The target is small ribosomal subunit protein bS20.

Target sequence: MANHKSAQKRIRQTKTRTERNRYYKTRIKNIVRDLREAVLNKDVAKAQEALKIANKELHKYVSKGILKKNTAARKVSRLNASVKKIAQSA

Starting binder sequence: SERRRARRDDLIERAEIQIPLIAADGAEGVSARGQRVLNAALDGESSDEIRRLAEEALEEARKTSRDHADMIENLRSAVEELARVDQ

The two are predicted to dock like this:
């Protein structure tokens, strides 16, 4: 008789969770990393493009109910401040 | 059912997104603690254990930023709702 259904369920859930977490972790990390790198390189054009992508992604999360509107707005504002700083220095 | 499965998937997605957003700010310790909360919920650990882990994550998040604390609260809220859906 098979008595390991609970253990198999846990393994399946862990695998699905890991795959989903990897997707969002990779996407968010890449977006923020690309913005940080552009800011460090003082590449205003790339930083502005990266900010546009981050803004779109964060607002997608708001519309899905994943983030509160004010939380997303604060994150965008902080990222924008970094881009404005290098744009003003140019 | 398909509707229940879709709701469950939405709640898991909501919780999962908080974790990389915190990590992207460089708060890897808080992100790791949030991941532990989600894992505990998905692994079917007791409500008391999940609550304890969430409070620990919240305490650490408050040391880094209010936004990180808000994100852990969002994660906790999604995990609590997930438990109701799985009932």
């Amino acid at each position: 008789m098979a008595n390991h259904k609970s253990a198999q369920k846990r393994i399946r859930q862990t695998k699905t969770r890991t795959e989903r977490n990897r997707y969002y972790k990779t996407r968010i990390k890449n977006i923020v990393r690309d913005l940080r790198e552009a800011v460090l390189n003082k590449d205003v054009a790339k930083a502005q493009e990266a900010l546009k992508i981050a803004n779109k992604e964060l607002h997608k999360y708001v519309s899905k109910g994943i983030l509160k509107k004010n939380t997303a707005a604060r994150k965008v504002s902080r990222l924008n401040a970094s881009v404005k700083k290098i744009a003003q220095s140019a | 059912s398909e509707r229940r499965r879709a709701r469950r998937d939405d709640l898991i997605e909501r919780a999962e997104i908080q974790i990389p957003l915190i990590a992207a700010d460089g708060a890897e310790g808080v992100s790791a603690r949030g991941q532990r909360v989600l894992n505990a919920a998905l692994d079917g650990e007791s409500s008391d254990e999940i609550r304890r882990l969430a409070e620990e994550a919240l305490e650490e998040a408050r040391k880094t930023s209010r936004d990180h604390a808000d994100m852990i609260e969002n994660l906790r809220s999604a995990v609590e709702e997930l438990a109701r859906v799985d009932q």

All structures and effects here are computed rather than measured, with each effect drawn from a comparison of predicted interfaces.

What happens when the binder loses two negative charges, through D25N in helix 1 and D70S in helix 4? The starting design is our reference, and it has no reliable docked position, so neither aspartate has known contacts.

Prediction: The mutant scores below the reference. Its placement is also uncertain, so contacts cannot explain the drop.

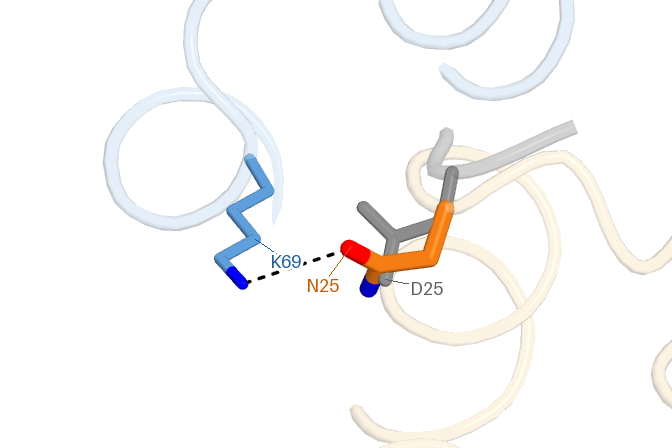
D25N is shown with target K69, with the old side chain in gray, the new one in orange and target residues in blue. Each close-up shows one of several predicted models, with close polar atoms joined by dashes; a bond that most other predictions lack is treated as absent in the text.

Suppose we instead make I17Q in helix 1 and D67N in helix 4, again without known contacts. How do two neutral amides compare with a hydrophobic side chain and an acid?

Prediction: They rank lower. No dependable pose emerges, and either mutation could be responsible.

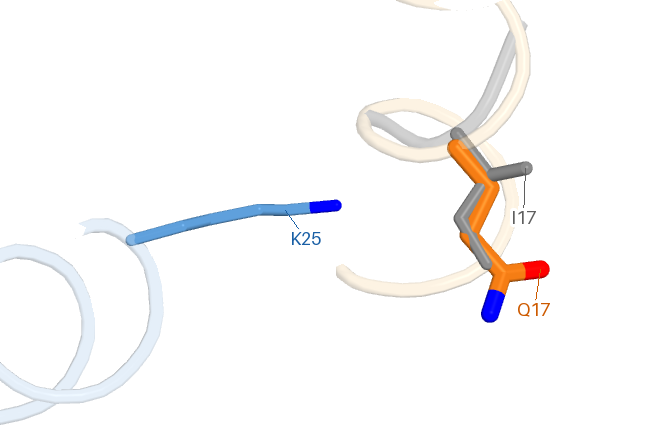
I17Q is shown with target K25.

What if D25N is paired with I19F, which swaps a branched side chain in helix 1 for an aromatic ring? Neither original residue has an established partner.

Prediction: This pair is predicted to destabilize the complex. The docking stays unresolved. Both mutants containing D25N have fallen behind, which hints that the charge matters, though neither tests it alone.

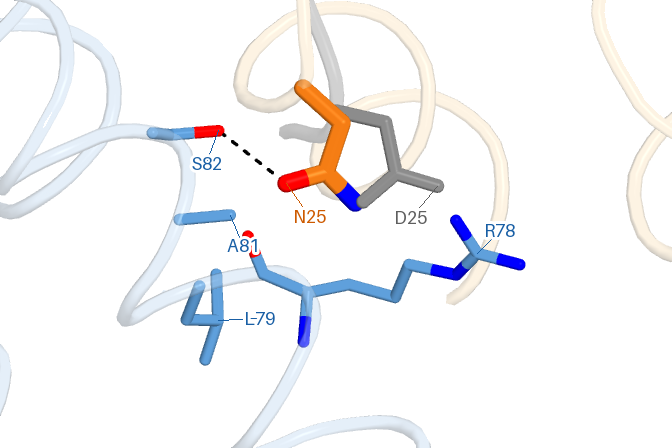
D25N appears with target R78, L79, A81 and S82.

Now take I12Q and E13Q, at neighbouring helix 1 positions whose contacts are unknown. Does it matter if both become glutamine?

Prediction: The mutant ranks about level with the reference and is not carried forward. Removing a hydrophobic group and a charge together leaves the placement unsettled.

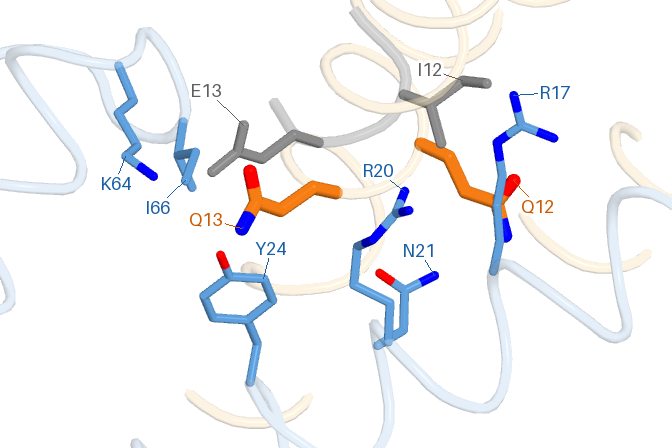
I12Q and E13Q appear with target R17, R20, N21, Y24, K64 and I66.

How about A24Q alone? It replaces a methyl group in helix 1, with no assignable contacts, by a longer, neutral polar side chain.

Prediction: The mutation is predicted to be damaging. Glutamine is the cause, but without a trustworthy pose we cannot say why.

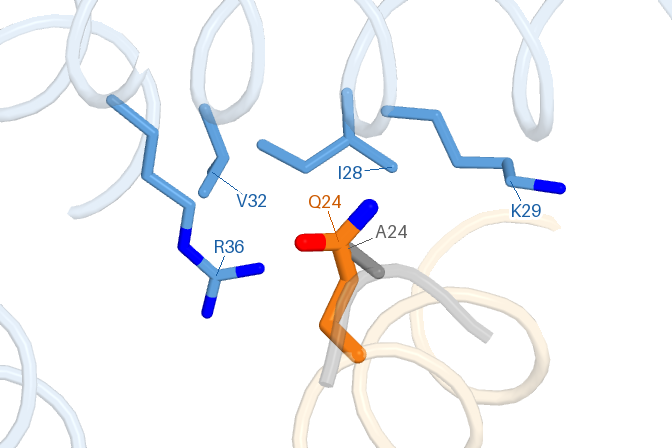
A24Q is drawn with target I28, K29, V32 and R36.

E13L and L21D in effect make an acid and a leucine trade places along helix 1. With no contacts to guide us, what should we expect?

Prediction: The exchange is predicted to be tolerated, with little net change, and the reference stays. The binder still has no clear docking site, so this says little about either position in a formed interface.

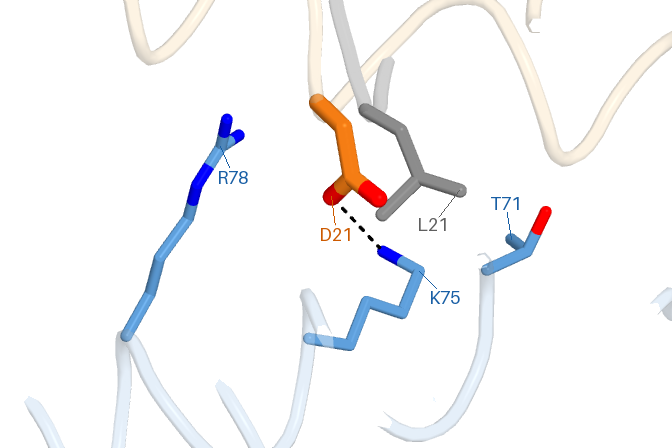
L21D is drawn with target T71, K75 and R78.

What do L42I in helix 2 and D67P in helix 4 do together? Neither original residue can be placed against the target with confidence.

Prediction: The mutant scores below the reference, and its pose is doubtful too. Proline removes both a charge and a backbone hydrogen bond donor, which may be costly, but L42I could contribute.

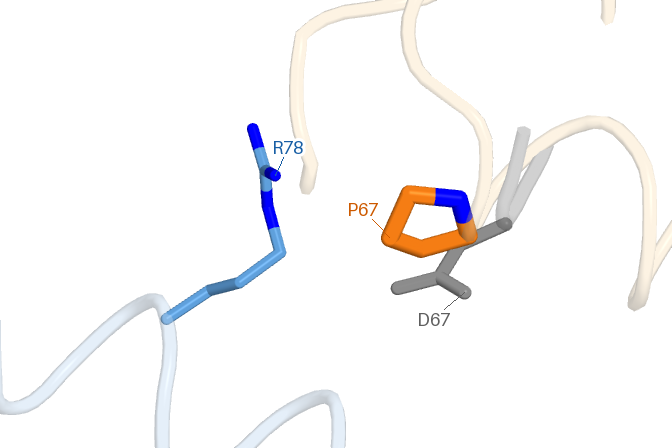
D67P is shown with target R78.

Consider E16A, which trims a helix 1 glutamate of unknown contacts to a methyl group. What follows?

Prediction: The mutant scores far above the starting design and becomes the reference. The binder now docks in a well-defined position, yet A16 only grazes target N21 and Y24. The gain therefore probably comes from removing glutamate, whose size or charge may have obstructed this fit.

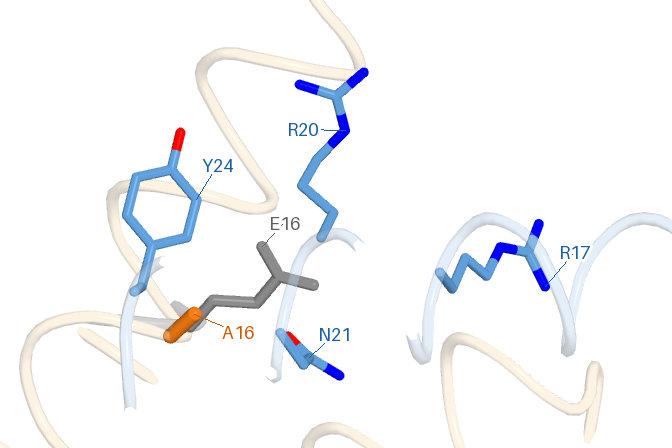
E16A is shown with target R17, R20, N21 and Y24.

In this reference, binder L21 nestles against target I28, L58, Y61 and L67 and has a backbone hydrogen bond to target K75, while binder A24 rests on target V32. What happens if L21K and A24E put charges at both positions?

Prediction: The pair is predicted to destabilize the complex severely, and the defined pose is lost. A likely reason is the cost of burying lysine in the largely nonpolar patch that leucine fills, although the two mutations are not separated here.

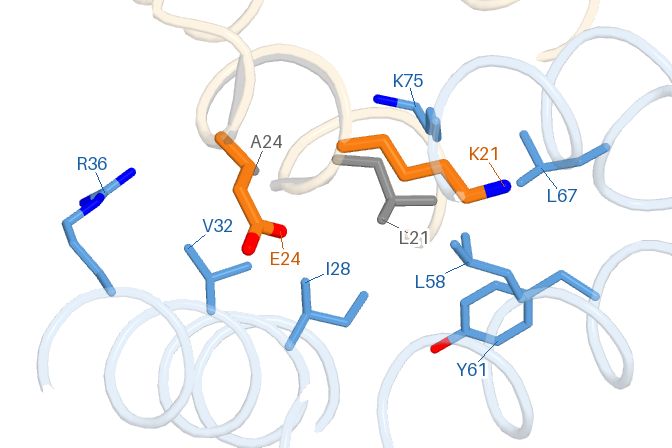
L21K and A24E appear with target I28, V32, R36, L58, Y61, L67 and K75.

Also in helix 1, binder I12 only brushes target R17 and R20, and binder P20 lies against target I28. How does a mutant with I12E and P20V fare?

Prediction: It ranks higher, and both mutations enter the reference. The binder shifts, its V20 meets target I28 and K29, and its E12 finds no lasting partner, while binder E13 loses a salt bridge to target K64. Valine plausibly helps by packing more broadly and restoring a backbone donor to the helix, but its effect is not isolated.

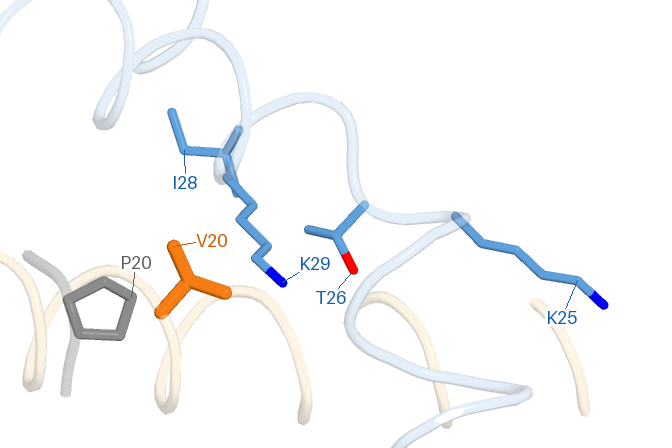
P20V appears with target K25, T26, I28 and K29.

Over in helix 4, binder D67 contacts target T71 and forms salt bridges with target R74 and R78, and binder N74 hydrogen bonds to the backbone of target I66. What comes of D67P with N74I?

Prediction: The mutant scores far below the reference and can no longer be placed reliably. Neither new side chain can form the polar bonds of the old one, so either loss could account for the result.

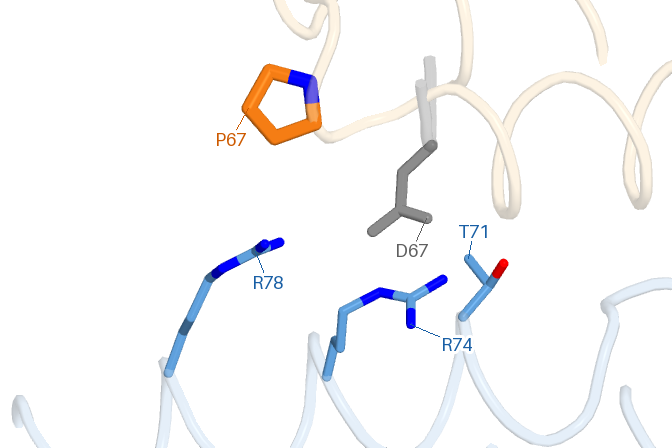
D67P is drawn with target T71, R74 and R78.

Binder E12 has no persistent contact, and binder A24 still sits on target V32. What if E12I restores the original isoleucine while A24E adds an acid further along helix 1?

Prediction: The combination is predicted to stabilize the complex and becomes the reference. Binder I12 packs against target Y23, and E24 keeps the contact with target V32 while forming a salt bridge to target K75. As the pose adjusts, binder D25 gains a salt bridge to target R78 and binder D70 meets target K68, though binder L21 and M71 stop packing against K75.

Charge pairing may explain why glutamate is accommodated where neutral glutamine was damaging, although the backgrounds differ and E12I may share the credit. The result also points to L21K as the likelier culprit in the earlier pairing with A24E.

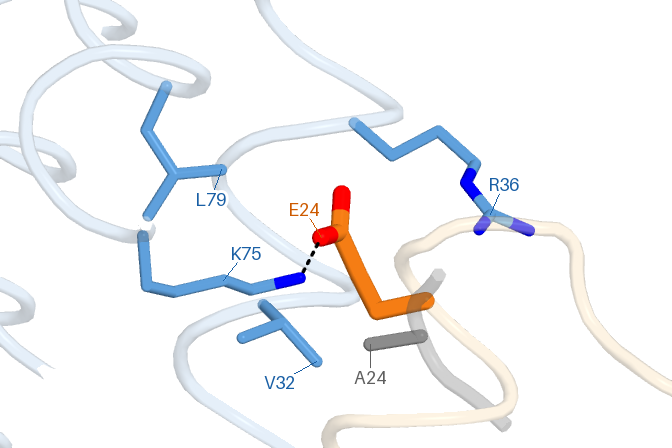
A24E is drawn with target V32, R36, K75 and L79.

Binder R14 hydrogen bonds to the backbone of target K64 and leans on target I66. Binder D67 now has a hydrogen bond to target T71 and a salt bridge to target R74. How do the hydrophobic replacements R14L and D67W compare?

Prediction: They are predicted to be highly damaging, leaving no dependable pose. Leucine cannot supply arginine's hydrogen bond, and tryptophan puts bulk where a small acid paired with a positive charge. Both changes may contribute.

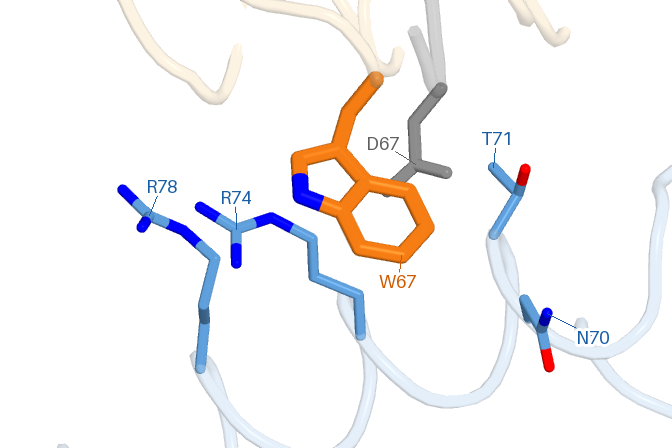
D67W is shown with target N70, T71, R74 and R78.

Return to binder A16, which makes only glancing contact with target Y23, Y24 and T26. What does a large ring do here, in A16W?

Prediction: The mutant ranks lower. W16 does pack against target N21 and Y24, and binder I12 and E13 also reach Y24, but the pose moves. Binder L21 loses its packing with target I28 and its backbone bond to target K75, binder E24 stops packing against K75, and binder R8 approaches the like-charged target R20. The ring seems to gain local contact at the expense of the wider fit. With alanine ahead of both glutamate and tryptophan, this position appears to favor a small residue.

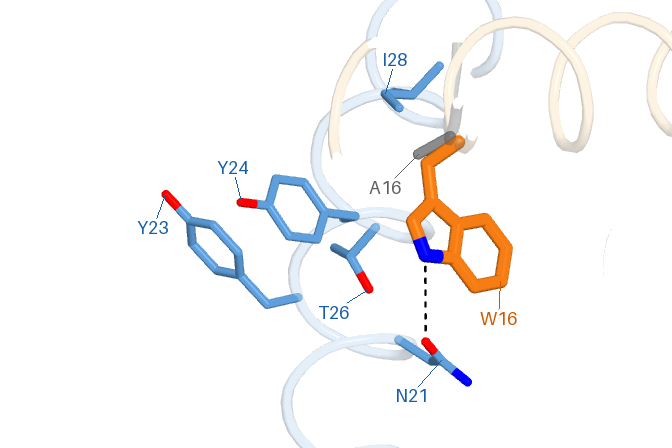
A16W is shown with target N21, Y23, Y24, T26 and I28.

Binder V20 lies against target I28 and K29, whereas binder E55 in helix 3 has no regular target contact. What is the effect of shortening both, with V20A and E55D?

Prediction: This mutant scores below the reference. A20 touches target K25 and I28, and D55 remains without a partner. In the shifted pose, binder D9 reaches target R20 and binder E13 hydrogen bonds to target Y24, but target K75 loses its salt bridge to binder E24 and its backbone bond with binder L21. Valine's bulk may hold helix 1 in position for those bonds, though E55D cannot be ruled out.

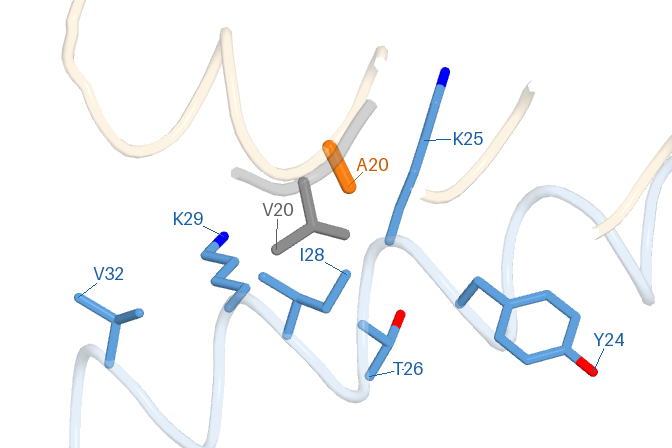
V20A appears with target Y24, K25, T26, I28, K29 and V32.

Binder D25 forms salt bridges with target K75 and R78, and binder D43 in helix 2 forms one with target R20. What happens when D25I and D43F make both nonpolar?

Prediction: The mutant ranks far lower, and its docking becomes uncertain. Leaving those basic target residues without their aspartate partners is the probable cause, but the share of each mutation is unknown.

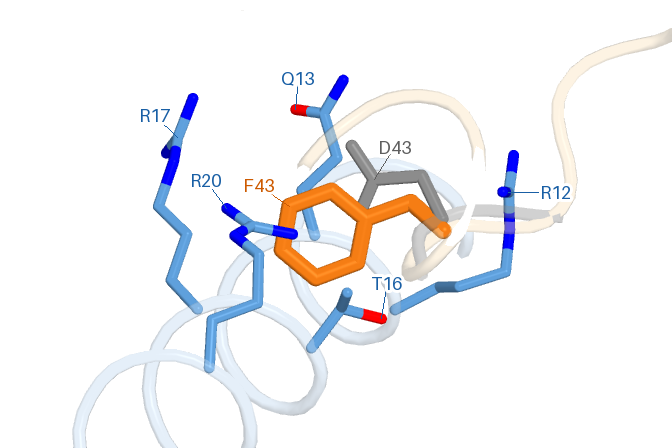
D43F appears with target R12, Q13, T16, R17 and R20.

The best design overall is the reference produced by E12I with A24E. It differs from the starting binder by E16A, P20V and A24E, and it ranks far higher, with a confidently predicted interface.

Final binder sequence: SERRRARRDDLIERAAIQIVLIAEDGAEGVSARGQRVLNAALDGESSDEIRRLAEEALEEARKTSRDHADMIENLRSAVEELARVDQ

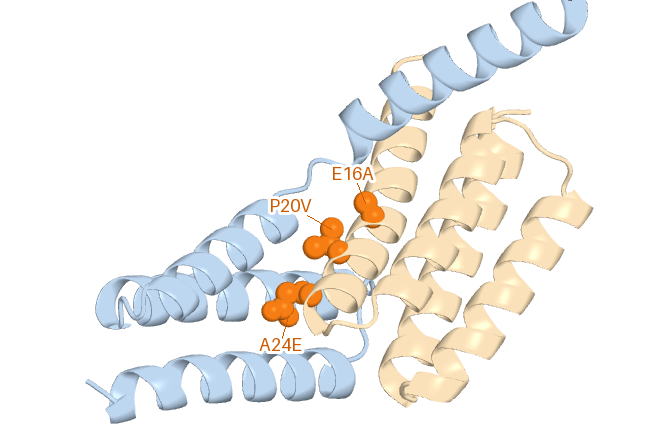
The whole final complex shows the target in pale blue and the binder in pale orange, with side chains that differ from the start as orange spheres.

So what does this target want from a binder? The predictions favor a nonpolar stripe on helix 1, with I17 against target Y61 and I66, V20 against target I28 and K29, and L21 among target I28, L58 and L67. Nearby, binder position 16 does best when small, the preference most directly supported by single mutations.

Around that stripe, they favor acids facing the target's basic residues: binder E24 with target K75, and likewise D25 with K75 and R78, D43 with R20, D67 with R74, and D70 with K68. Binder R14, Q18 and N74 offer hydrogen bonds to the target's loop backbone at K64 and I66, while binder Q35, L38 and N39 gather around target Y24. These roles rest on modelled contacts and, where tested, on paired mutations.

The predictions argue against glutamate or a bulky ring at binder position 16. Less directly, they also discourage lysine at 21, trimming valine at 20, and trading the salt-bridging acids or hydrogen bond donors for nonpolar side chains.